# Designing a nanobody against a Dyadobacter HicA toxin

The target was a type II toxin-antitoxin system HicA family toxin from an unclassified Dyadobacter.

Target sequence: MIVPSDLTGKELLKLCSRHFGYEKTRQVGSHIRATTTINGQHHITIPDHKPIKTNTLRGIVKDIAEHFGKDPKYISEVLFG

Starting nanobody, numbered sequentially along the chain: QVQLQESGGGLVQAGGSLRLSCAASGRLESDYALGWFRQAPGKEREFVATVLLIIDLPVYADFVKGRFTLSRDNAKNMVYLQMNSLKPEDTAVYYCGALPVRYLSEGGPTADYWGQGTQVTVSS

Structure prediction before any mutation:
């Protein structure tokens, strides 16, 4: 799937909140834990980097897609499209 | 301006079924959810079921337990709630509501747009 190469962790958090209801629950060092209760409780960890490495971003997109039962390509289109 | 109009409420015996309809006029942003909330006498309005519009994903409150099914007709801009195995505790005014998806995670039943409500009464 195609993901942006210049996205920051904070920008990713905003997109995940807007589209899937993730909210930051804590931060440990450079790692943000965000949680949604939509479609059940689910946690993701977002590196607070400028930018996030693209392979890490793909992993987060796949994790979100698994939770919502959707194709990762479709989730990436919703988030970044 | 979005307007929501419910229909399909009524009186039904326990164990029965009803189908609620919500017609939406106007355009909702893609990061919205559209669906159903309810308010019983003396209680706060509570979430029942919504569809996340951009991913076409229905989500349900835990108390639904498979008894209610949410469906959508995009051509008619309609959302439906099929309510089966109704119980007296399902008695409430049912509201169609439209809200940003992020509000579903924030708790409380807050929406940008509400219909006027339709009464559902389930007798024992």
């Amino acid at each position: 799937m195609i993901v942006p190469s210049d996205l920051t962790g904070k920008e990713l958090l905003k997109l995940c909140s807007r589209h899937f209801g993730y909210e930051k629950t804590r931060q440990v060092g450079s790692h943000i834990r965000a949680t949604t209760t939509i479609n059940g409780q689910h946690h993701i960890t977002i590196p607070d980097h400028k930018p996030i490495k693209t392979n890490t971003l793909r992993g987060i997109v796949k994790d979100i897609a698994e939770h919502f039962g959707k194709d990762p390509k479709y989730i990436s289109e919703v988030l970044f499209g | 301006q979005v307007q929501l109009q419910e229909s399909g409420g009524g009186l039904v015996q326990a164990g029965g079924s009803l189908r609620l309809s919500c017609a939406a006029s106007g355009r909702l942003e893609s990061d919205y959810a559209l669906g159903w909330f309810r308010q019983a006498p003396g209680k706060e309005r509570e979430f029942v079921a919504t569809v996340l519009l951009i991913i076409d994903l229905p989500v349900y409150a835990d108390f639904v337990k498979g008894r209610f099914t949410l469906s959508r007709d995009n051509a008619k801009n309609m959302v439906y709630l099929q309510m089966n195995s109704l119980k007296p505790e399902d008695t409430a005014v049912y509201y169609c509501g439209a809200l940003p998806v992020r509000y579903l995670s924030e708790g409380g039943p807050t929406a940008d747009y509400w219909g006027q409500g339709t009464q559902v009464t389930v007798s024992s």

All structures and binding changes here came from computer predictions for each variant, and none was measured.

## CDR2 and CDR1

Round 1 changed the binder's Ile54 to Leu and Val59 to Asn, both in CDR2, which appeared to compromise predicted binding severely. Leu54 preserved the backbone hydrogen bond to the target's Tyr74 and the contact with its Val78. But polar Asn59 only grazed the target's Asn39, where valine had rested, and the binder's Ile55 lost the target's Phe68. Looser packing may explain the drop. The starting design remained the running best.

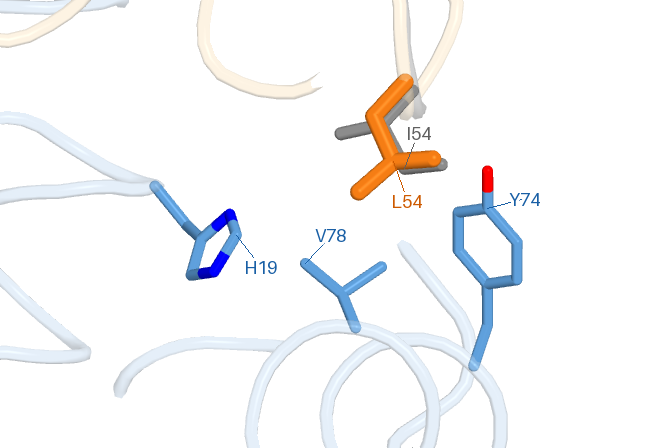
Ile54 to Leu near the target's His19, Tyr74 and Val78, with the old side chain gray, the new one orange and target residues blue. Throughout, dashed lines are the polar contacts of just the one model drawn; a bond that most other predictions lack is treated as absent in the text.

Once round 2 changed Asp31 to Lys in CDR1 and Leu104 to Tyr in CDR3, the binder was expected to grip far more loosely. No reliable bound structure emerged. Asp31 had formed a salt bridge with the target's Arg18, which would repel a lysine, and Leu104 had lain against the target's Ile38. Either replacement could have been responsible, and both were dropped.

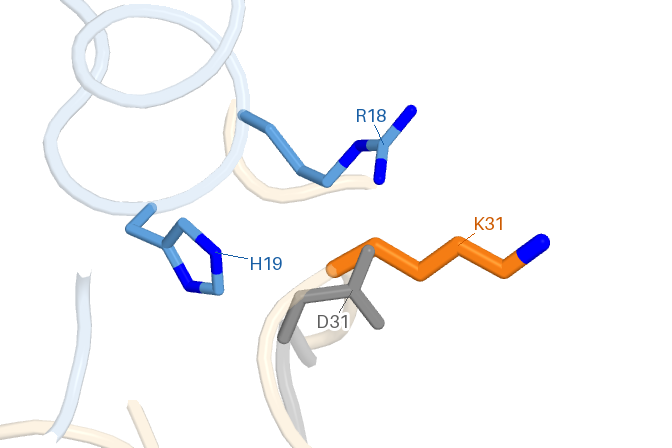
Asp31 to Lys beside the target's Arg18 and His19.

## CDR3 near the target's Glu23

Round 3 took Glu106 to Leu and Pro109 to Val, and the modelled complex strengthened. Glu106 had held a negative charge close to the target's Glu23, whereas neutral leucine nestled against it. The binder's Ser105 also gained hydrogen bonds to the backbone of the target's Thr37 and contact with its Ile38. Relief of repulsion is a plausible cause, though position 109, which had no lasting target contact either way, may have affected the loop's shape. This became the running best.

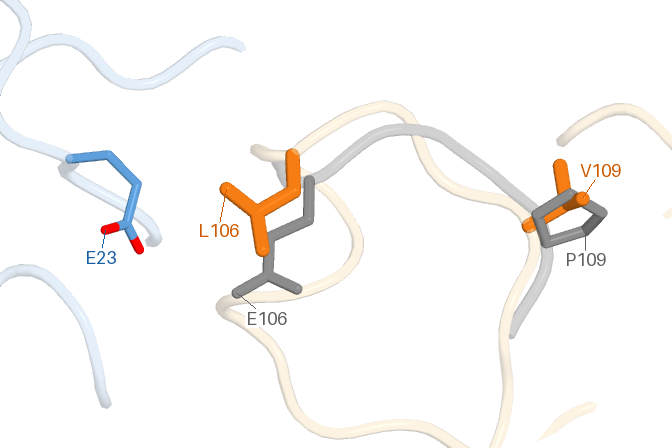
Glu106 to Leu and Pro109 to Val, with the target's Glu23.

## CDR1 away from the contact surface

With Leu28 to Ile and Leu34 to Met in round 4, the predicted grip neither tightened nor loosened appreciably. Neither position engaged the target consistently before or after, and both stayed hydrophobic, which probably explains the tolerance. The running best was unchanged.

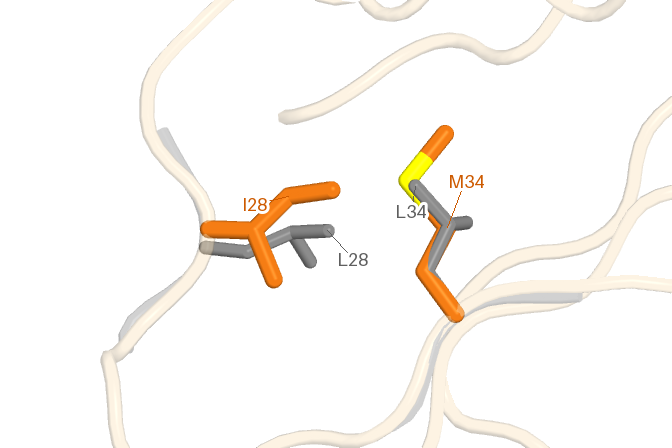
Leu28 to Ile and Leu34 to Met, with no target residue close enough to draw.

## Where CDR2 and CDR3 meet the target

Round 5 combined Leu57 to Ser with Leu106 to Arg, and the complex was predicted to bind much less tightly than the running best. Leu57 had covered the target's Asn39, Phe68 and Lys70, all of which the small, polar serine left behind. Arg106 only brushed the target's Glu23, forming no salt bridge despite the opposite charge. The binder's Val101 also lost the target's His19, and Ser105 lost a hydrogen bond to the target's Thr37. Neither replacement was kept.

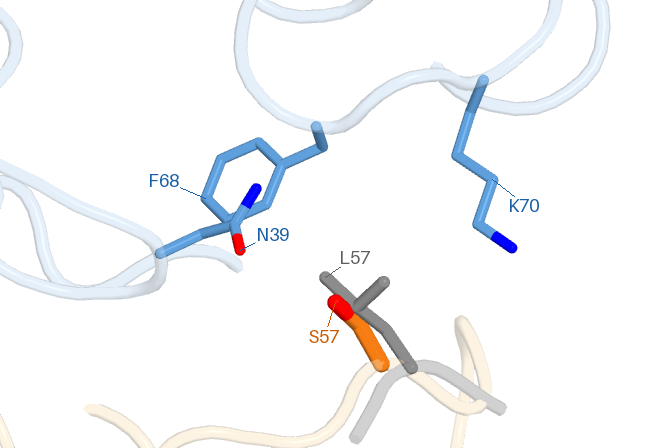
Leu57 to Ser beside the target's Asn39, Phe68 and Lys70.

In round 6, Leu52 to Ile and Ser105 to Tyr appeared to damage predicted binding badly, leaving no dependable docking position. The binder's Leu52 had leaned on the target's Ile38. Ser105 had tucked against the target's Gly21 and Ile38, hydrogen bonding to the backbone at Gly21 and Thr37. A bulky ring probably could not reproduce that close fit, and the pair was discarded.

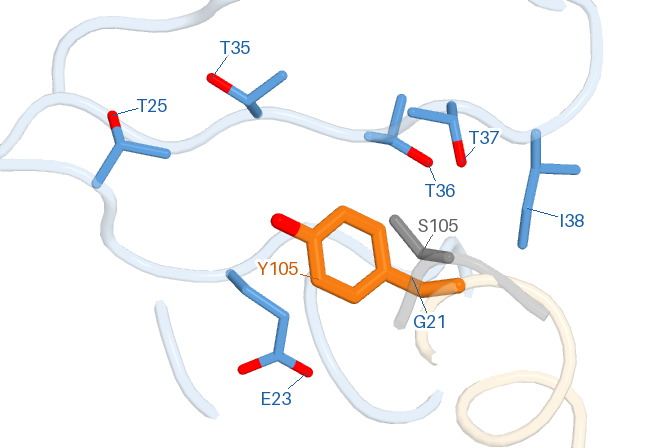
Ser105 to Tyr amid the target's Gly21, Glu23 and Thr35 through Ile38.

When round 7 paired Leu57 to Val with the same Ser105 to Tyr, the computed grip was again far looser than that of the running best. This time the contacts could be read. Tyr105 lay against the target's Glu23, with none of serine's hydrogen bonds. The shorter Val57 reached the target's Asn39 but no longer its Phe68 or Lys70. Both loops had given something up, and neither change stayed.

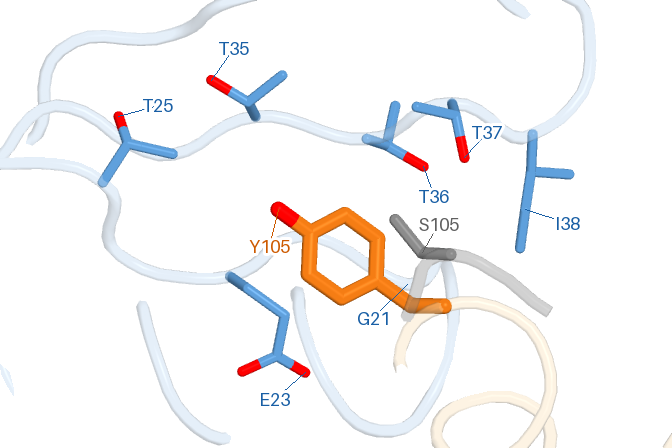
Ser105 to Tyr, from the variant with Val57, near the target's Gly21, Glu23 and Thr37.

Round 8 brought Leu57 to Arg and Ser105 to Thr, and the modelled complex weakened sharply, with no trustworthy arrangement. Arginine would put a positive charge near the target's Lys70. Threonine retains a hydroxyl, but its extra methyl might crowd the target's backbone. Both explanations were tentative, and the variant was set aside.

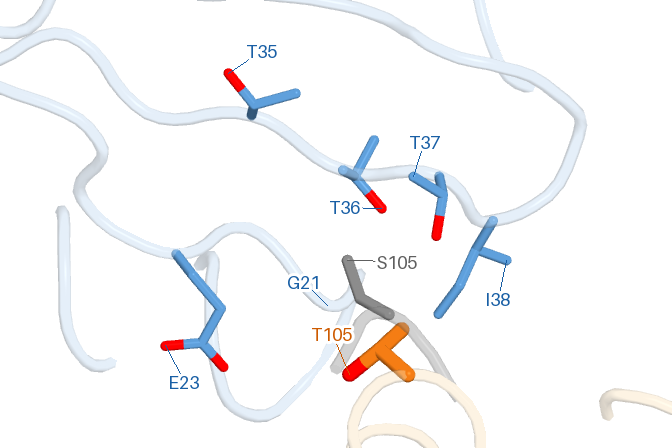
Ser105 to Thr near the target's Gly21, Thr36, Thr37 and Ile38.

After Leu52 to Pro and Ser105 to Ala in round 9, the predicted grip loosened drastically. The binder could not be placed with confidence. Alanine is small enough for serine's space but has no hydroxyl to offer the target's backbone, while proline could distort CDR2 beside the target's Ile38. The running best stood.

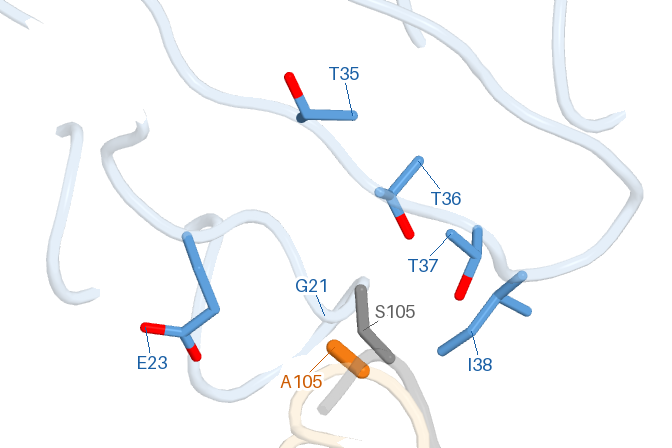
Ser105 to Ala near the target's Gly21, Thr37 and Ile38.

Round 10's variant, Val101 to Tyr with Ser105 to Asn, was expected to bind far less tightly than the running best. Its position on the target was uncertain. The binder's compact Val101 had sat against the target's His19 and Phe20, where tyrosine may have lacked room. Asparagine can hydrogen bond, but with a different reach from serine. Both were dropped.

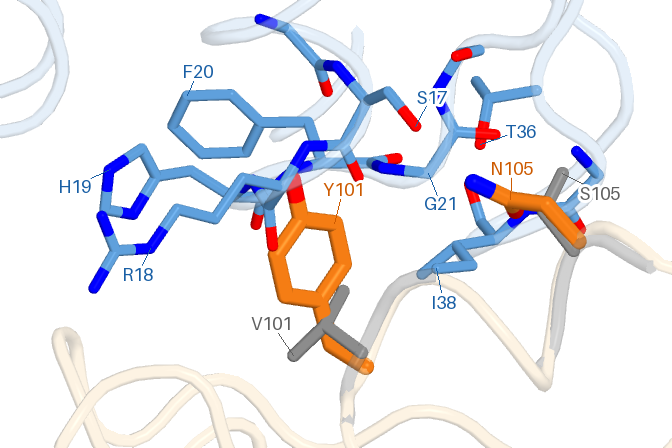
Ser105 to Asn and Val101 to Tyr, laid onto the earlier design's pose, near the target's His19, Phe20, Gly21 and Thr37.

In round 11, Ile55 to Val and Leu106 to Gln appeared to cut predicted binding steeply. The binder's Ile55 had contacted an aromatic cluster formed by the target's Phe20, Phe68 and Tyr74. Valine, a carbon shorter, lost Phe68 but kept the backbone hydrogen bond to the target's Lys70. Gln106 hydrogen bonded to the target's Glu23, while Ser105 lost a bond to the target's Thr37. The new bond apparently did not offset the losses, and the pair was rejected.

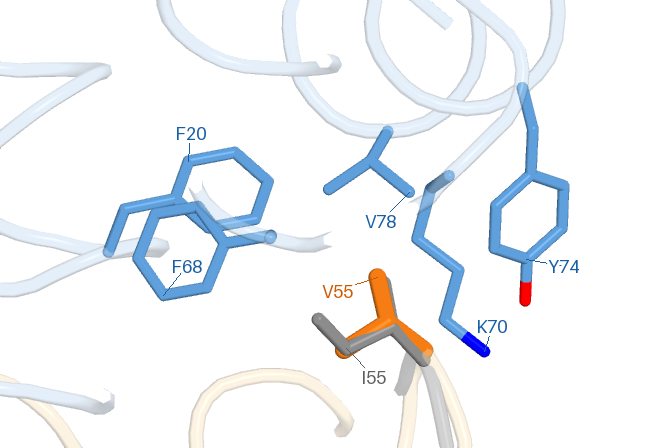
Ile55 to Val among the target's Phe20, Phe68, Lys70, Tyr74 and Val78.

Once round 12 introduced Leu52 to His and Ser105 to Ile, the binder was predicted to hold on far more loosely. No convincing complex formed. Histidine would bring a polar ring to the target's hydrophobic Ile38, and isoleucine could not replace serine's side-chain hydrogen bonding. The running best kept both original residues.

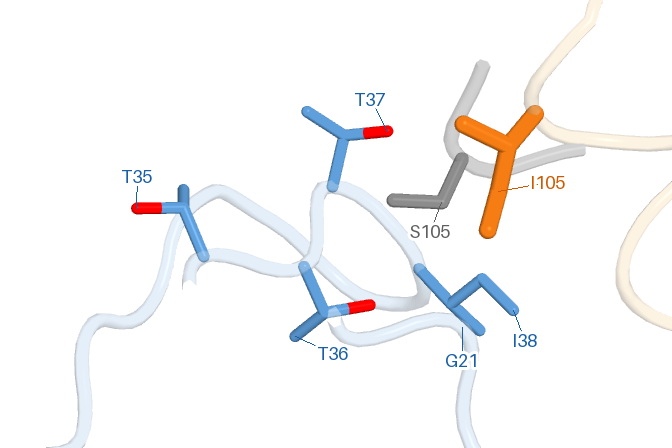
Ser105 to Ile near the target's Gly21 and Thr35 through Ile38.

Round 13 changed Leu57 to Pro and Leu106 to Phe, and the computed complex weakened greatly, without a credible binding position. Proline restricts the backbone and probably lacked leucine's reach toward the target's Phe68 and Lys70. Whether phenylalanine suited the spot beside the target's Glu23 remained unknown. Neither was carried forward.

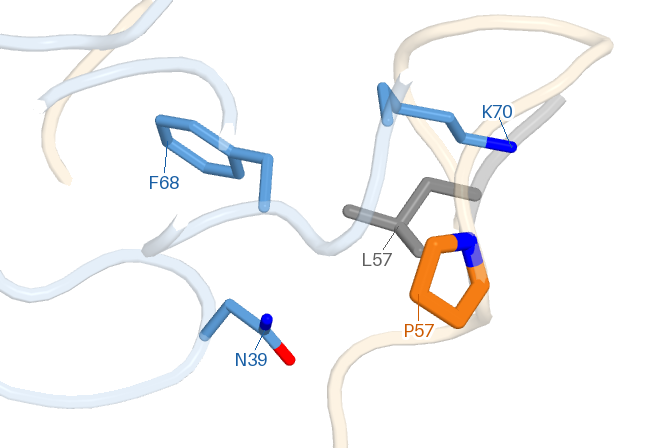
Leu57 to Pro, laid onto the earlier design's pose, beside the target's Asn39, Phe68 and Lys70.

With Ile55 to Met and Val59 to His in round 14, the modelled grip slackened dramatically. Met55 still met the target's aromatic cluster and added packing against its Lys70, while position 59 only skimmed the target before and after. The visible damage lay in CDR3, where Ser105 lost its hold on the target's Thr37 and Ile38. The local contacts did not explain this, and the variant was discarded.

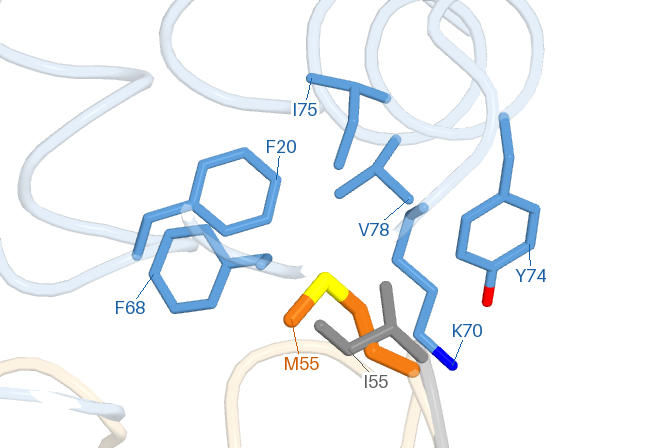
Ile55 to Met among the target's Phe20, Phe68, Lys70 and Tyr74.

Round 15 combined Ile54 to Tyr with Ser105 to Trp, giving a complex predicted to bind much less tightly than the running best. No reliable placement was found. Large rings replaced both the isoleucine against the target's Val78 and the serine against its backbone, so crowding was a reasonable suspect. Both changes were abandoned.

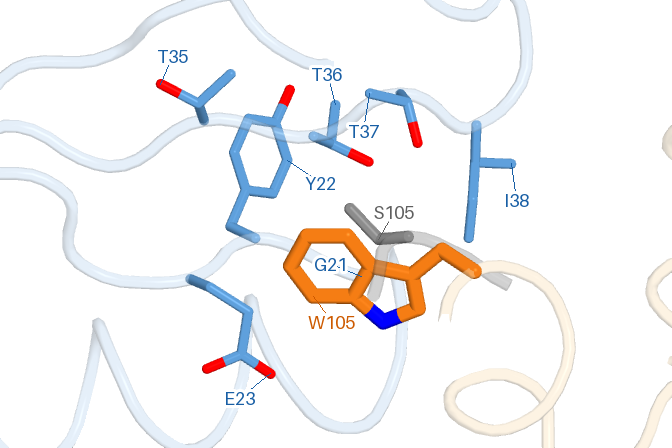
Ser105 to Trp near the target's Gly21, Glu23, Thr37 and Ile38.

## The residues flanking Ser105 in CDR3

In round 16, Tyr103 to Leu and Gly108 to Ser appeared to boost predicted binding. Neither position made sustained target contact before or after. However, the binder's Val101 traded the target's His19 for its Ile38, and Ser105 gained a hydrogen bond to the target's Thr36. The pair may have reshaped the loop to seat these neighbors better. It became the running best.

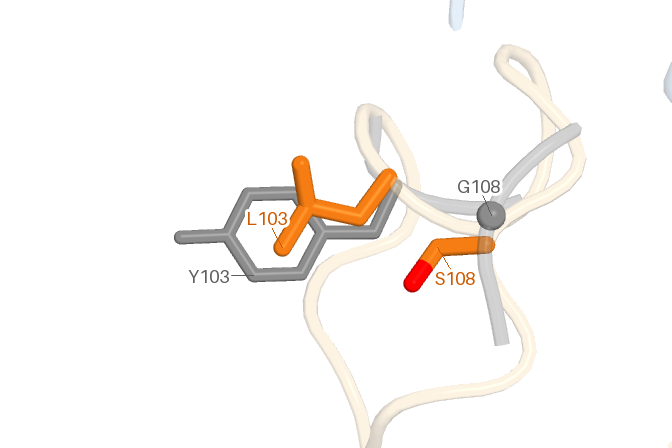
Tyr103 to Leu and Gly108 to Ser, with no target residue close enough to draw.

Once round 17 made Arg102 to Glu and Leu106 to Ile, the binder was expected to grip more loosely than the running best. Arg102 had formed a salt bridge with the target's Glu23. Glu102 found a hydrogen bond to the target's Ser17 but put a like charge near Glu23, the likelier problem since Ile106 preserved leucine's contact there. Val101 also lost the target's Ile38, and Ser105 shed hydrogen bonds to the target's Thr36 and Thr37. Neither replacement was kept.

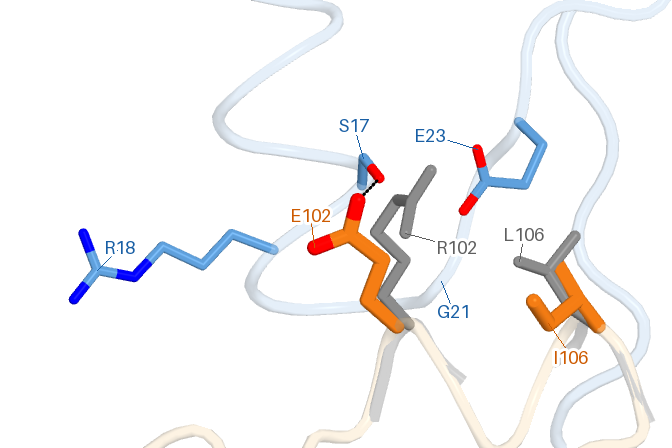
Arg102 to Glu and Leu106 to Ile near the target's Ser17, Arg18, Gly21 and Glu23.

## What this target wants from a binder

The overall best came from round 16, carrying Glu106 to Leu, Pro109 to Val, Tyr103 to Leu and Gly108 to Ser. It was predicted to bind better than the start, with moderate confidence in its interface.

Final sequence: QVQLQESGGGLVQAGGSLRLSCAASGRLESDYALGWFRQAPGKEREFVATVLLIIDLPVYADFVKGRFTLSRDNAKNMVYLQMNSLKPEDTAVYYCGALPVRLLSLGSVTADYWGQGTQVTVSS

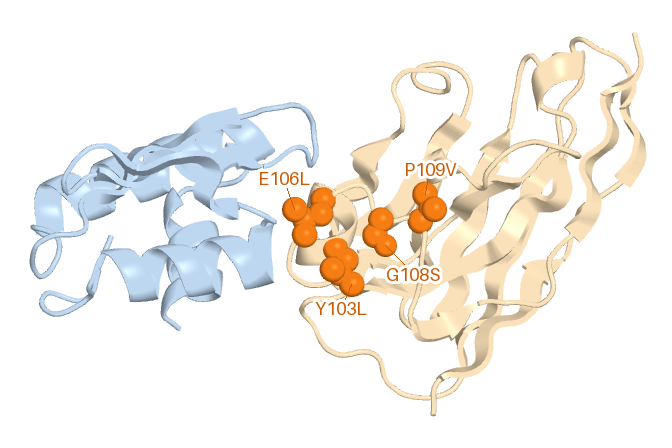
The final complex, with the target pale blue, the binder pale orange and side chains that differ from the start as orange spheres.

Because replacements came in pairs, individual preferences remain inferences. In CDR2, the predictions favor aliphatic side chains with enough reach: Ile55 against the target's Phe20, Phe68 and Tyr74, and Leu57 across its Asn39, Phe68 and Lys70. The binder's Leu52, Ile54 and Val59 support these by contacting the target's Ile38, Val78 and Asn39, respectively, and Asp31 in CDR1 suits the target's Arg18.

In CDR3, they favor compact Val101 against the target's Phe20 and Ile38, and a small hydroxyl-bearing Ser105 bonding to its Gly21, Thr36 and Thr37. Every variant lacking that serine fared far worse in the predictions. Beside the target's Glu23, they favor positive Arg102 and neutral Leu106.

They argue against acidic residues near the target's Glu23, shorter side chains at binder positions 55 and 57, and added bulk at 105. CDR3 positions without steady target contact are worth varying, since both predicted gains included such changes.